Our target was the dTTP/UTP pyrophosphatase isoform X18 from Hydra vulgaris, or possibly just one domain of it.

Target sequence: MIHVVKHLLKDFEIHLASASPRRKTILNHVGLEFTVTPSTFDETSLDKKKFKHPKEFVMECAKQKALSVEKRLNGNQNKRIVIAADTIVVSNGEILEKPLTKENALLMLTRLNAKTHEVYSGVAMIITGNFVLFHEFFECTEVEFGYIPPPIIAIYAASEEPLDKAGAIRIGI

The site combined a largely hydrophobic groove, an exposed strand edge and an arginine-bearing patch. We began with a 69-residue minibinder that laid its helix in the groove and paired its second strand with that edge.

Starting binder: REIVARVRLDPDDDPNVRIRRSGSPFRARVDDDDDDDLTKITLVFKALFFAASIYDVYGPLSVTIEIRV

A model of the two together, with the target as the first chain:
């Protein structure tokens, strides 16, 4: 898969502006060589209420993460690619936050059970070489949870696992 | 000439998660051969990072990326 471009990438320093262990895992599996350069952008500085559509929020968040890392690398003469991403879960037009309490986790999982929700993925990429190119995009994925018996939902919601996930997602452990 | 990158998500890895609709193919026109390399890099990375964003949320899904030139 990546072999289509691997020879083109040899001269580029690739910077992943993310601390996500899962993103690191899948990128390593496809054979991408990269450096993890975590963004210092404060995501809470973006007011979700000021965006008309979730896609605008997720793209702006990814853009700001990429710009933060690129700014730190300015002055480096090497060719580079800085990539940032942001992911949000949306149900009934509402962006679902990480639950702060086990009670909120239970409410969120119960509302998502046996229903369709949306995942918005925002990606920003800054390619620096003889010139600077900025690319960004979003994508919307429709996802359905199967029916999970309420006692099983309650057991999972009582654990610590859903508290650090948007919409308390990760039932299939 | 058109370059297409397609991401496929296999929900069979987690029976509690079903993908009803995944993203559209990533497409780009190449106006001449001089832009071909950068366009290939851009599309591959778009597809790859879209896949990574879904994997980040659900984890147990199989992800396949297909590039057609």
């Amino acid at each position: 898969m990546i072999h289509v471009v691997k020879h083109l990438l040899k001269d580029f320093e690739i910077h992943l502006a993310s601390a996500s262990p899962r993103r690191k895992t899948i990128l390593n599996h496809v054979g991408l060589e990269f450096t993890v350069t975590p963004s210092t952008f404060d995501e809470t500085s973006l007011d979700k209420k000021k965006f008309k559509h979730p896609k605008e929020f997720v793209m702006e968040c990814a853009k700001q993460k990429a710009l933060s890392v690129e700014k730190r690398l300015n002055g480096n003469q090497n060719k580079r690619i800085v990539i940032a991403a942001d992911t949000i879960v949306v149900s009934n037009g509402e962006i679902l936050e990480k639950p702060l309490t086990k009670e909120n986790a239970l409410l969120m999982l119960t509302r998502l059970n046996a229903k369709t929700h949306e995942v918005y993925s925002g990606v920003a990429m800054i390619i620096t070489g003889n010139f600077v190119l900025f690319h960004e995009f979003f994508e919307c994925t429709e996802v359905e949870f199967g029916y999970i018996p309420p006692p099983i939902i309650a057991i999972y919601a009582a654990s610590e696992e859903p508290l650090d996930k948007a919409g308390a997602i990760r039932i299939g452990i | 000439r058109e370059i297409v990158a397609r991401v496929r998500l296999d929900p069979d890895d987690d029976p509690n998660v079903r993908i009803r609709r995944s993203g559209s193919p990533f497409r780009a026109r190449v106006d001449d051969d001089d832009d071909d390399d950068l366009t290939k890099i851009t599309l591959v990375f778009k597809a790859l990072f879209f896949a990574a964003s879904i994997y980040d949320v659900y984890g147990p899904l199989s992800v396949t990326i297909e590039i057609r030139v």

All the structures and outcomes here are model predictions, and none comes from an experiment. Each trial changed the best binder so far, which I'll call the incumbent.

## Trial 1: Ser53 and Tyr58

S53G+Y58F was expected to hurt. In the starting binder, helix residue Ser53 hydrogen-bonded to the target's Ser121, and Tyr58, in the following loop, to the target's His117. Both hydroxyls were removed, which may explain the result, but the model could not place this variant reliably.

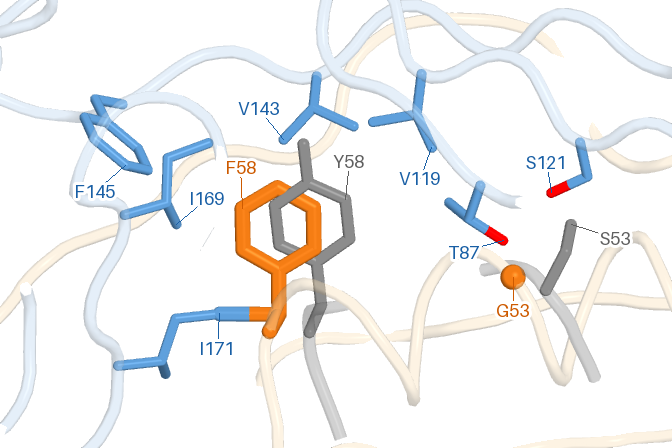
S53G+Y58F is shown near target Ser121, Val119 and Phe145, with old side chains gray, new ones orange and target residues blue. Each close-up shows one of several predicted models, with close polar atoms joined by dashes; the description keeps to bonds found in a majority of the models.

## Trial 2: Leu38 and Ser53

L38Y+S53L was also expected to hurt. On the binder's helix, Leu38 had rested against target Ile127, and Ser53 had supplied its hydrogen bond. Both replacements were bulkier, so crowding was possible, though again no dependable pose emerged. The starting design remained the incumbent.

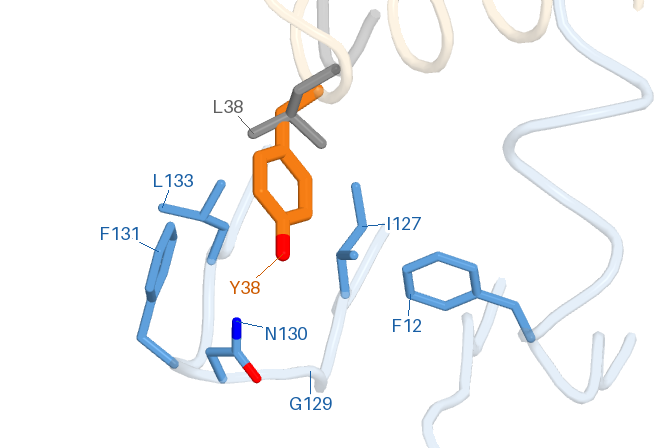
L38Y is shown near target Ile127, Phe131 and Leu133.

## Trial 3: Arg20 and Phe45

R20L+F45L was expected to help, and became the incumbent. On the binder's strand, Leu20 gave up arginine's salt bridge to target Glu144 but kept the backbone pairing with Glu142. On its helix, Leu45 still touched target Ile81, Ile83 and Met125, while letting go of Leu9, Ile14 and Leu32.

Those losses hardly explain a gain. Perhaps the smaller side chain let the helix settle, since binder Leu48 now reached target Ile2 and Leu32, but neither change was tested alone.

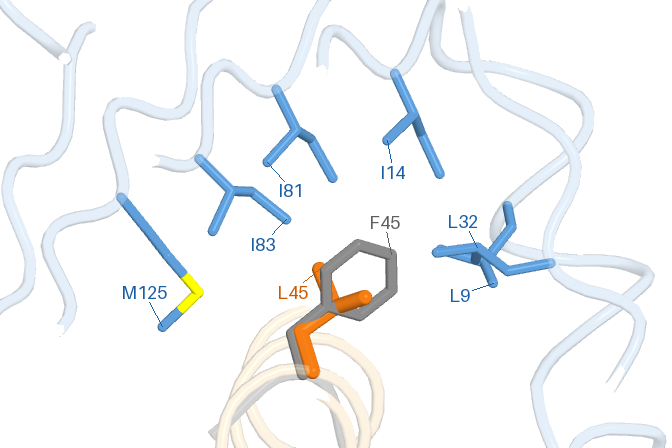
F45L is shown among target Leu9, Leu32, Ile81, Ile83 and Met125.

## Trial 4: Phe49

On its own, F49M was expected to help, and it was carried forward. Midway along the binder's helix, methionine kept the ring's contacts with target Leu16, Ile83 and Val123, and traded Leu27 for Ala84. Binder Ser53 also gained a backbone hydrogen bond with target Thr87. A flexible hydrophobic chain probably fitted this part of the groove better than a rigid ring.

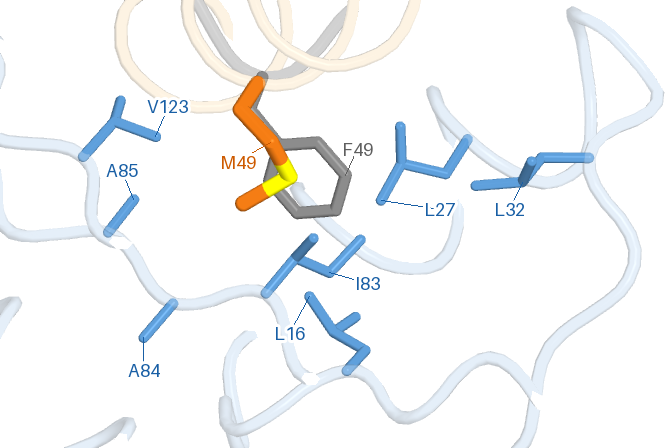
F49M is shown among target Leu16, Leu27, Ile83, Ala84 and Val123.

## Trial 5: Ala52 and Asp56

The pair A52G+D56N was expected to hurt, so the incumbent stayed. Binder Ala52 had sat against target Arg23 and Leu27, whereas glycine only grazed the surface. At the helix end, Asn56 kept aspartate's hydrogen bonds with target Ser20 and Arg22 but lost the salt bridges to Arg22 and Arg23. The missing charge could have mattered, as could glycine's tendency to loosen a helix.

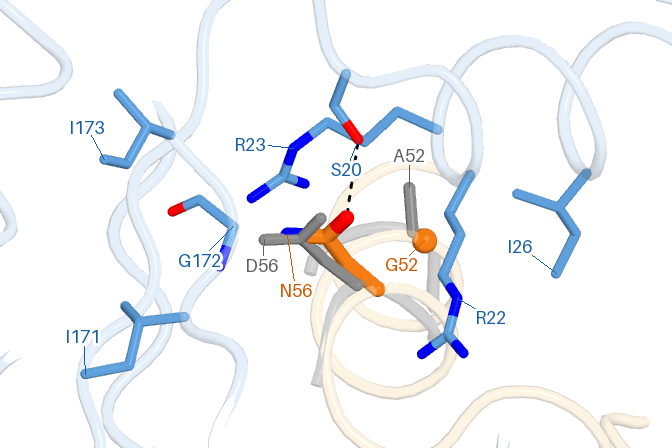
A52G+D56N is shown beside target Ser20, Arg22, Arg23 and Ile26.

## Trial 6: Lys46 and Ile54

Next came K46F+I54L, which was expected to hurt and was dropped. On the binder's helix, Phe46 kept lysine's contacts with target His135 and Phe137 and added Val123, Met125 and Glu136. Leu54 touched target Val119 and Thr141, just as isoleucine had. A few contacts slipped elsewhere, but nothing clearly explained the outcome. Touching more of the target did not guarantee a better design.

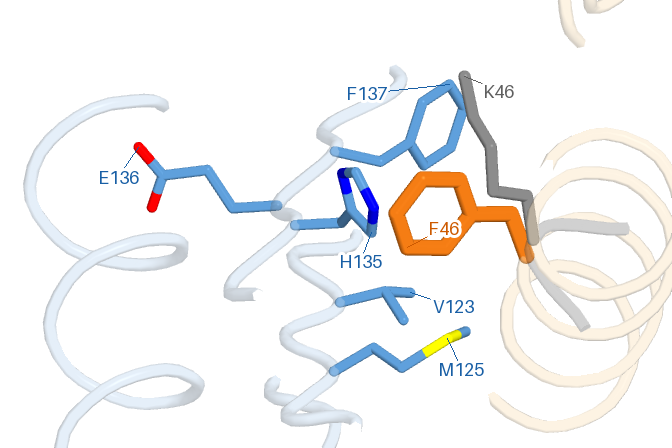
K46F is shown against target Val123, Met125, His135 and Phe137.

## Trial 7: Leu48 and Gly59

With L48M+G59P, the changes were expected to help, and both entered the incumbent. Met48, on the binder's helix, met the same target residues as leucine: Ile2, Val30 and Leu32. In the loop, Gly59 had only brushed target Arg22, whereas proline lay against both Arg22 and Lys165. Proline may also have steadied the loop, although the pair's effects could not be separated.

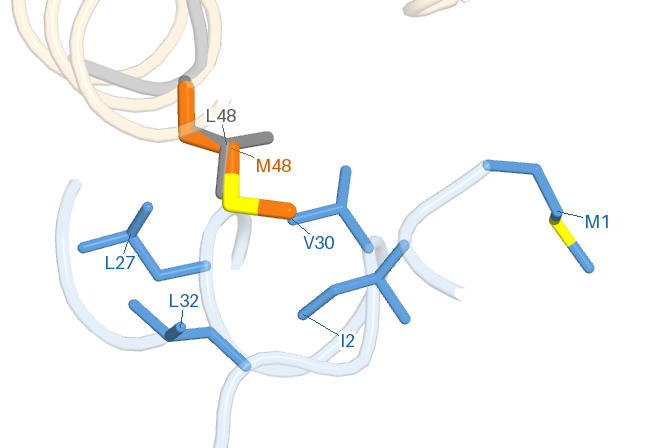
L48M is shown near target Ile2, Val30 and Leu32.

## Trial 8: Ile41 and Leu45

I41T+L45M was expected to hurt and went no further. Binder Ile41 had covered target Leu8, Leu9 and Phe12, but the smaller, more polar threonine retained only Leu9. A helical turn away, Met45 exchanged target Leu32 and Ile81 for Leu9 and Ile83, while binder Met49 lost target Leu16 and Leu27. Poorer filling of the hydrophobic groove was a plausible cause.

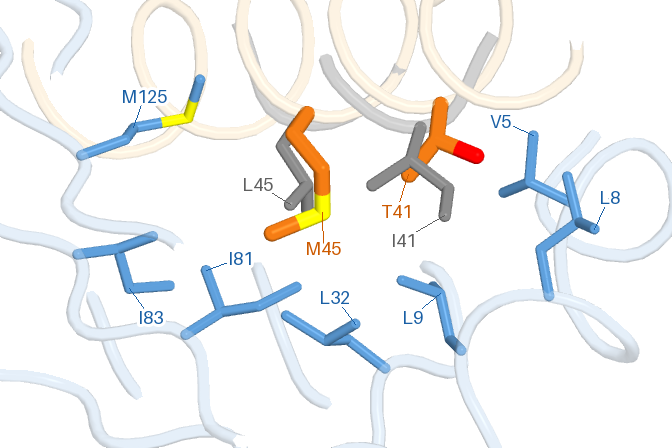
I41T+L45M is shown among target Leu8, Leu9, Leu32, Ile81 and Ile83.

## Trial 9: Leu20 and Tyr58

L20Y+Y58T was expected to hurt badly, leaving the incumbent in place. On the binder's strand, Tyr20 preserved the backbone pairing and added a hydrogen bond to target Glu144. The loop lost far more. Binder Tyr58 had nestled among target Val119, Val143, Phe145, Ile169 and Ile171 while bonding to His117, and threonine reached none of them. Vacating that pocket was the likelier cause.

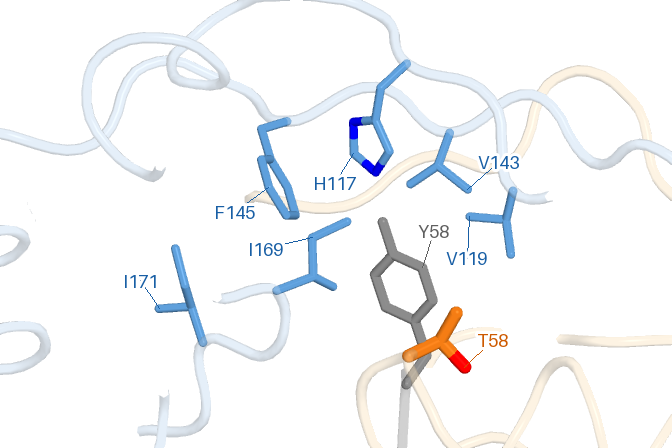
Y58T is shown with target His117, Val119, Val143, Phe145, Ile169 and Ile171.

## Trial 10: Asp56 and Pro59

Together, D56S+P59G were expected to hurt, and neither was kept. Binder Ser56 still touched target Arg23, but aspartate's salt bridges and hydrogen bonds were gone. Binder Gly59 gave up proline's snug contact with target Arg22 and Lys165. As in trial 5, removing the charge facing the arginines accompanied a setback, and again a new glycine could have shared the blame.

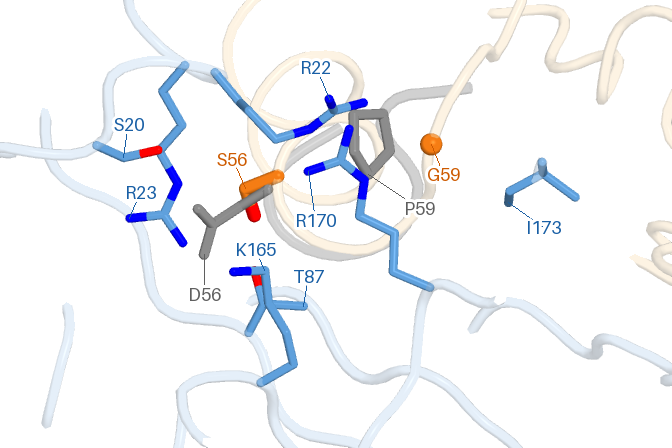
D56S+P59G is shown near target Ser20, Arg22, Arg23 and Lys165.

## Trial 11: Ile54

The single change I54N was expected to hurt severely and was set aside. Late in the binder's helix, isoleucine had lain against target Val119 and Thr141. Asparagine hydrogen-bonded to Thr141 but lost that packing, and binder Phe26 came away from target Phe137 and Glu139. The new bond apparently could not repay the loss of hydrophobic contact. Since leucine had also appeared in an unfavorable pair, isoleucine's shape may have mattered too.

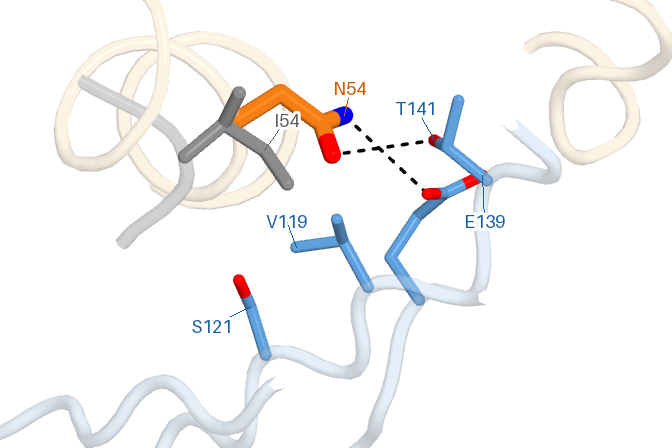
I54N is shown near target Val119, Ser121, Glu139 and Thr141.

## Trial 12: Tyr58 and Glu66

Y58M+E66W was expected to hurt greatly, and the incumbent stood. Glu66, on the binder's last strand, had no consistent partner on the target. In the binder's loop, methionine offered neither Tyr58's ring nor its hydroxyl for target His117. That made position 58 the natural suspect, but the pose was too uncertain to read new contacts.

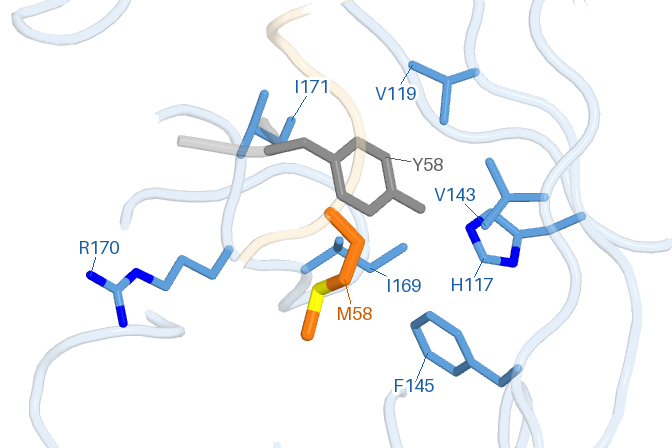
Y58M is shown near target His117, Val119, Phe145 and Ile169.

## Trial 13: Thr42 and Phe50

The combination T42I+F50Y was expected to help and gave us a new incumbent. On the binder's helix, Ile42 kept threonine's contact with target His135 and also reached the hydrophobic Ile127. Tyr50 stayed against target Glu139, left Ser121 and Phe137, and hydrogen-bonded to Thr141. Either could have contributed. Here the bond to Thr141 came with binder Ile54 still in place.

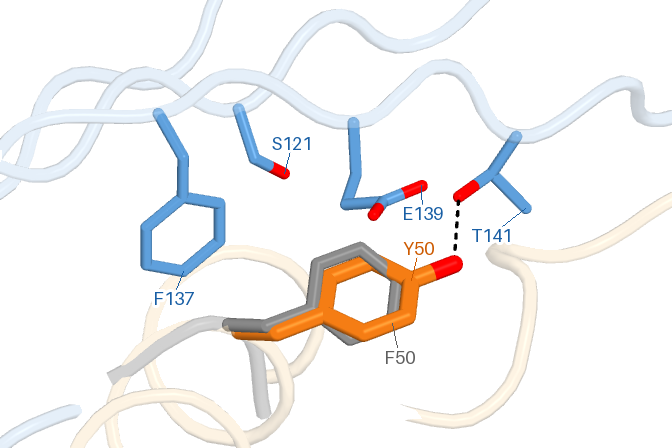
F50Y is shown near target Ser121, Phe137, Glu139 and Thr141.

## Trial 14: Val17 and Ile67

V17L+I67V was expected to make little difference, so we kept the incumbent. On the binder's pairing strand, Leu17 added target Val143 to valine's contacts with Phe145 and Ile171. On its last strand, Val67 held target Val4 but lost Met1. These conservative changes may have been individually harmless, or may have cancelled out.

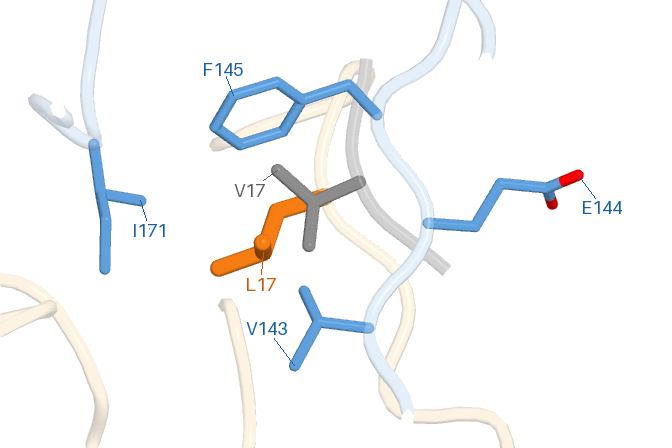
V17L is shown beside target Val143, Phe145 and Ile171.

## Trial 15: Val44

Taken alone, V44R was expected to hurt, and it was discarded. Arginine still touched target Val5, as valine had. Earlier in the helix, however, binder Leu38 lost target Ile127 and Phe131, and binder Ile42 lost target His135. A long, charged side chain on this hydrophobic surface may have nudged the helix out of place.

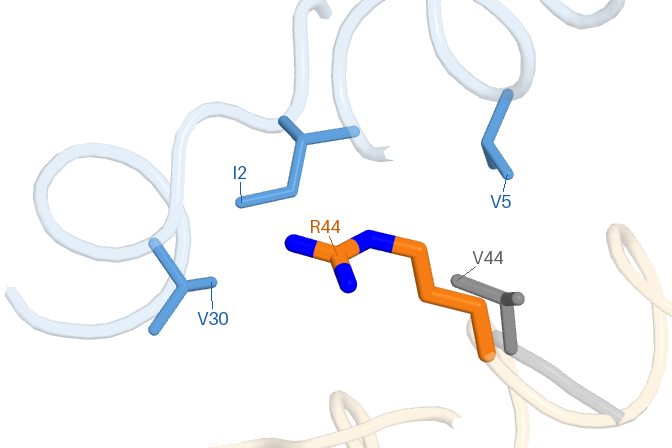
V44R is shown near target Ile2, Val5 and Val30.

## Trial 16: Tyr58 and Ile67

Y58P+I67V was expected to hurt by a wide margin and was not retained. Binder Pro58 lost tyrosine's pocket and its bond to target His117, merely skimming Arg22. Binder Val67 again lost target Met1. Because I67V had been part of a neutral pair, the proline probably did most of the damage.

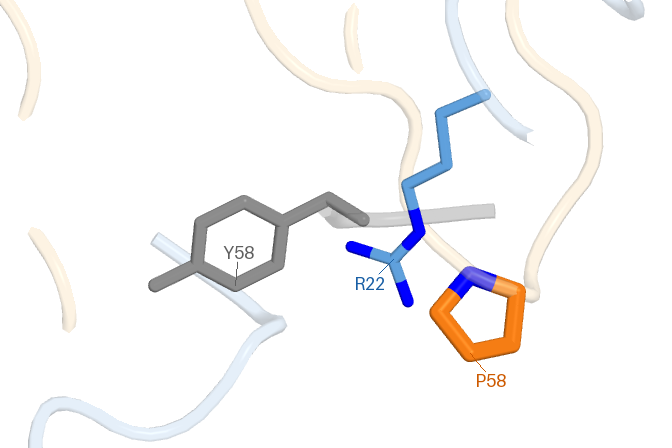
Y58P is shown near target Arg22, with the old binder laid onto the new pose.

## What the target wants

The best design was the incumbent from trial 13, carrying R20L+T42I+F45L+L48M+F49M+F50Y+G59P. It was predicted to be far better than the start, with a confidently modelled interface.

Final binder: REIVARVRLDPDDDPNVRILRSGSPFRARVDDDDDDDLTKIILVLKAMMYAASIYDVYPPLSVTIEIRV

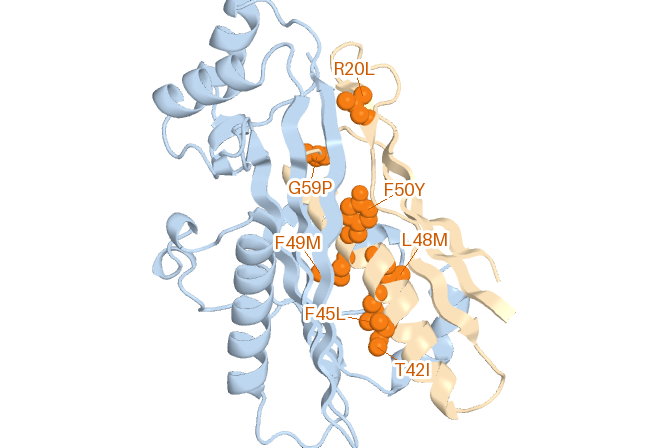
The whole final complex is shown with the target pale blue, the binder pale orange and side chains that differ from the start as orange spheres.

The predictions favored a binder helix that filled the groove with aliphatic side chains: Ile41, Ile42, Val44, Leu45, Met48, Met49 and Ile54. The clearest evidence came from single changes, which supported methionine over phenylalanine at 49, and argued against arginine at 44 and asparagine at 54. Along the strand edge, the binder kept its backbone pairing with target Glu142, Glu144 and Gly146, while the salt bridge from binder position 20 appeared dispensable.

Around the end of the helix, the evidence came from paired changes. The preferred designs had binder Tyr58 filling the pocket by target Phe145 and bonding to His117, and binder Asp56 facing target Arg22 and Arg23. They also had binder Ser53 bonded to target Ser121, binder Tyr50 to target Thr141, and proline at binder position 59. The predictions thus favored keeping those polar partners matched, and avoiding replacements for Tyr58, a neutral residue at 56, glycine in the helix, or a hydrogen bond bought at the cost of hydrophobic packing.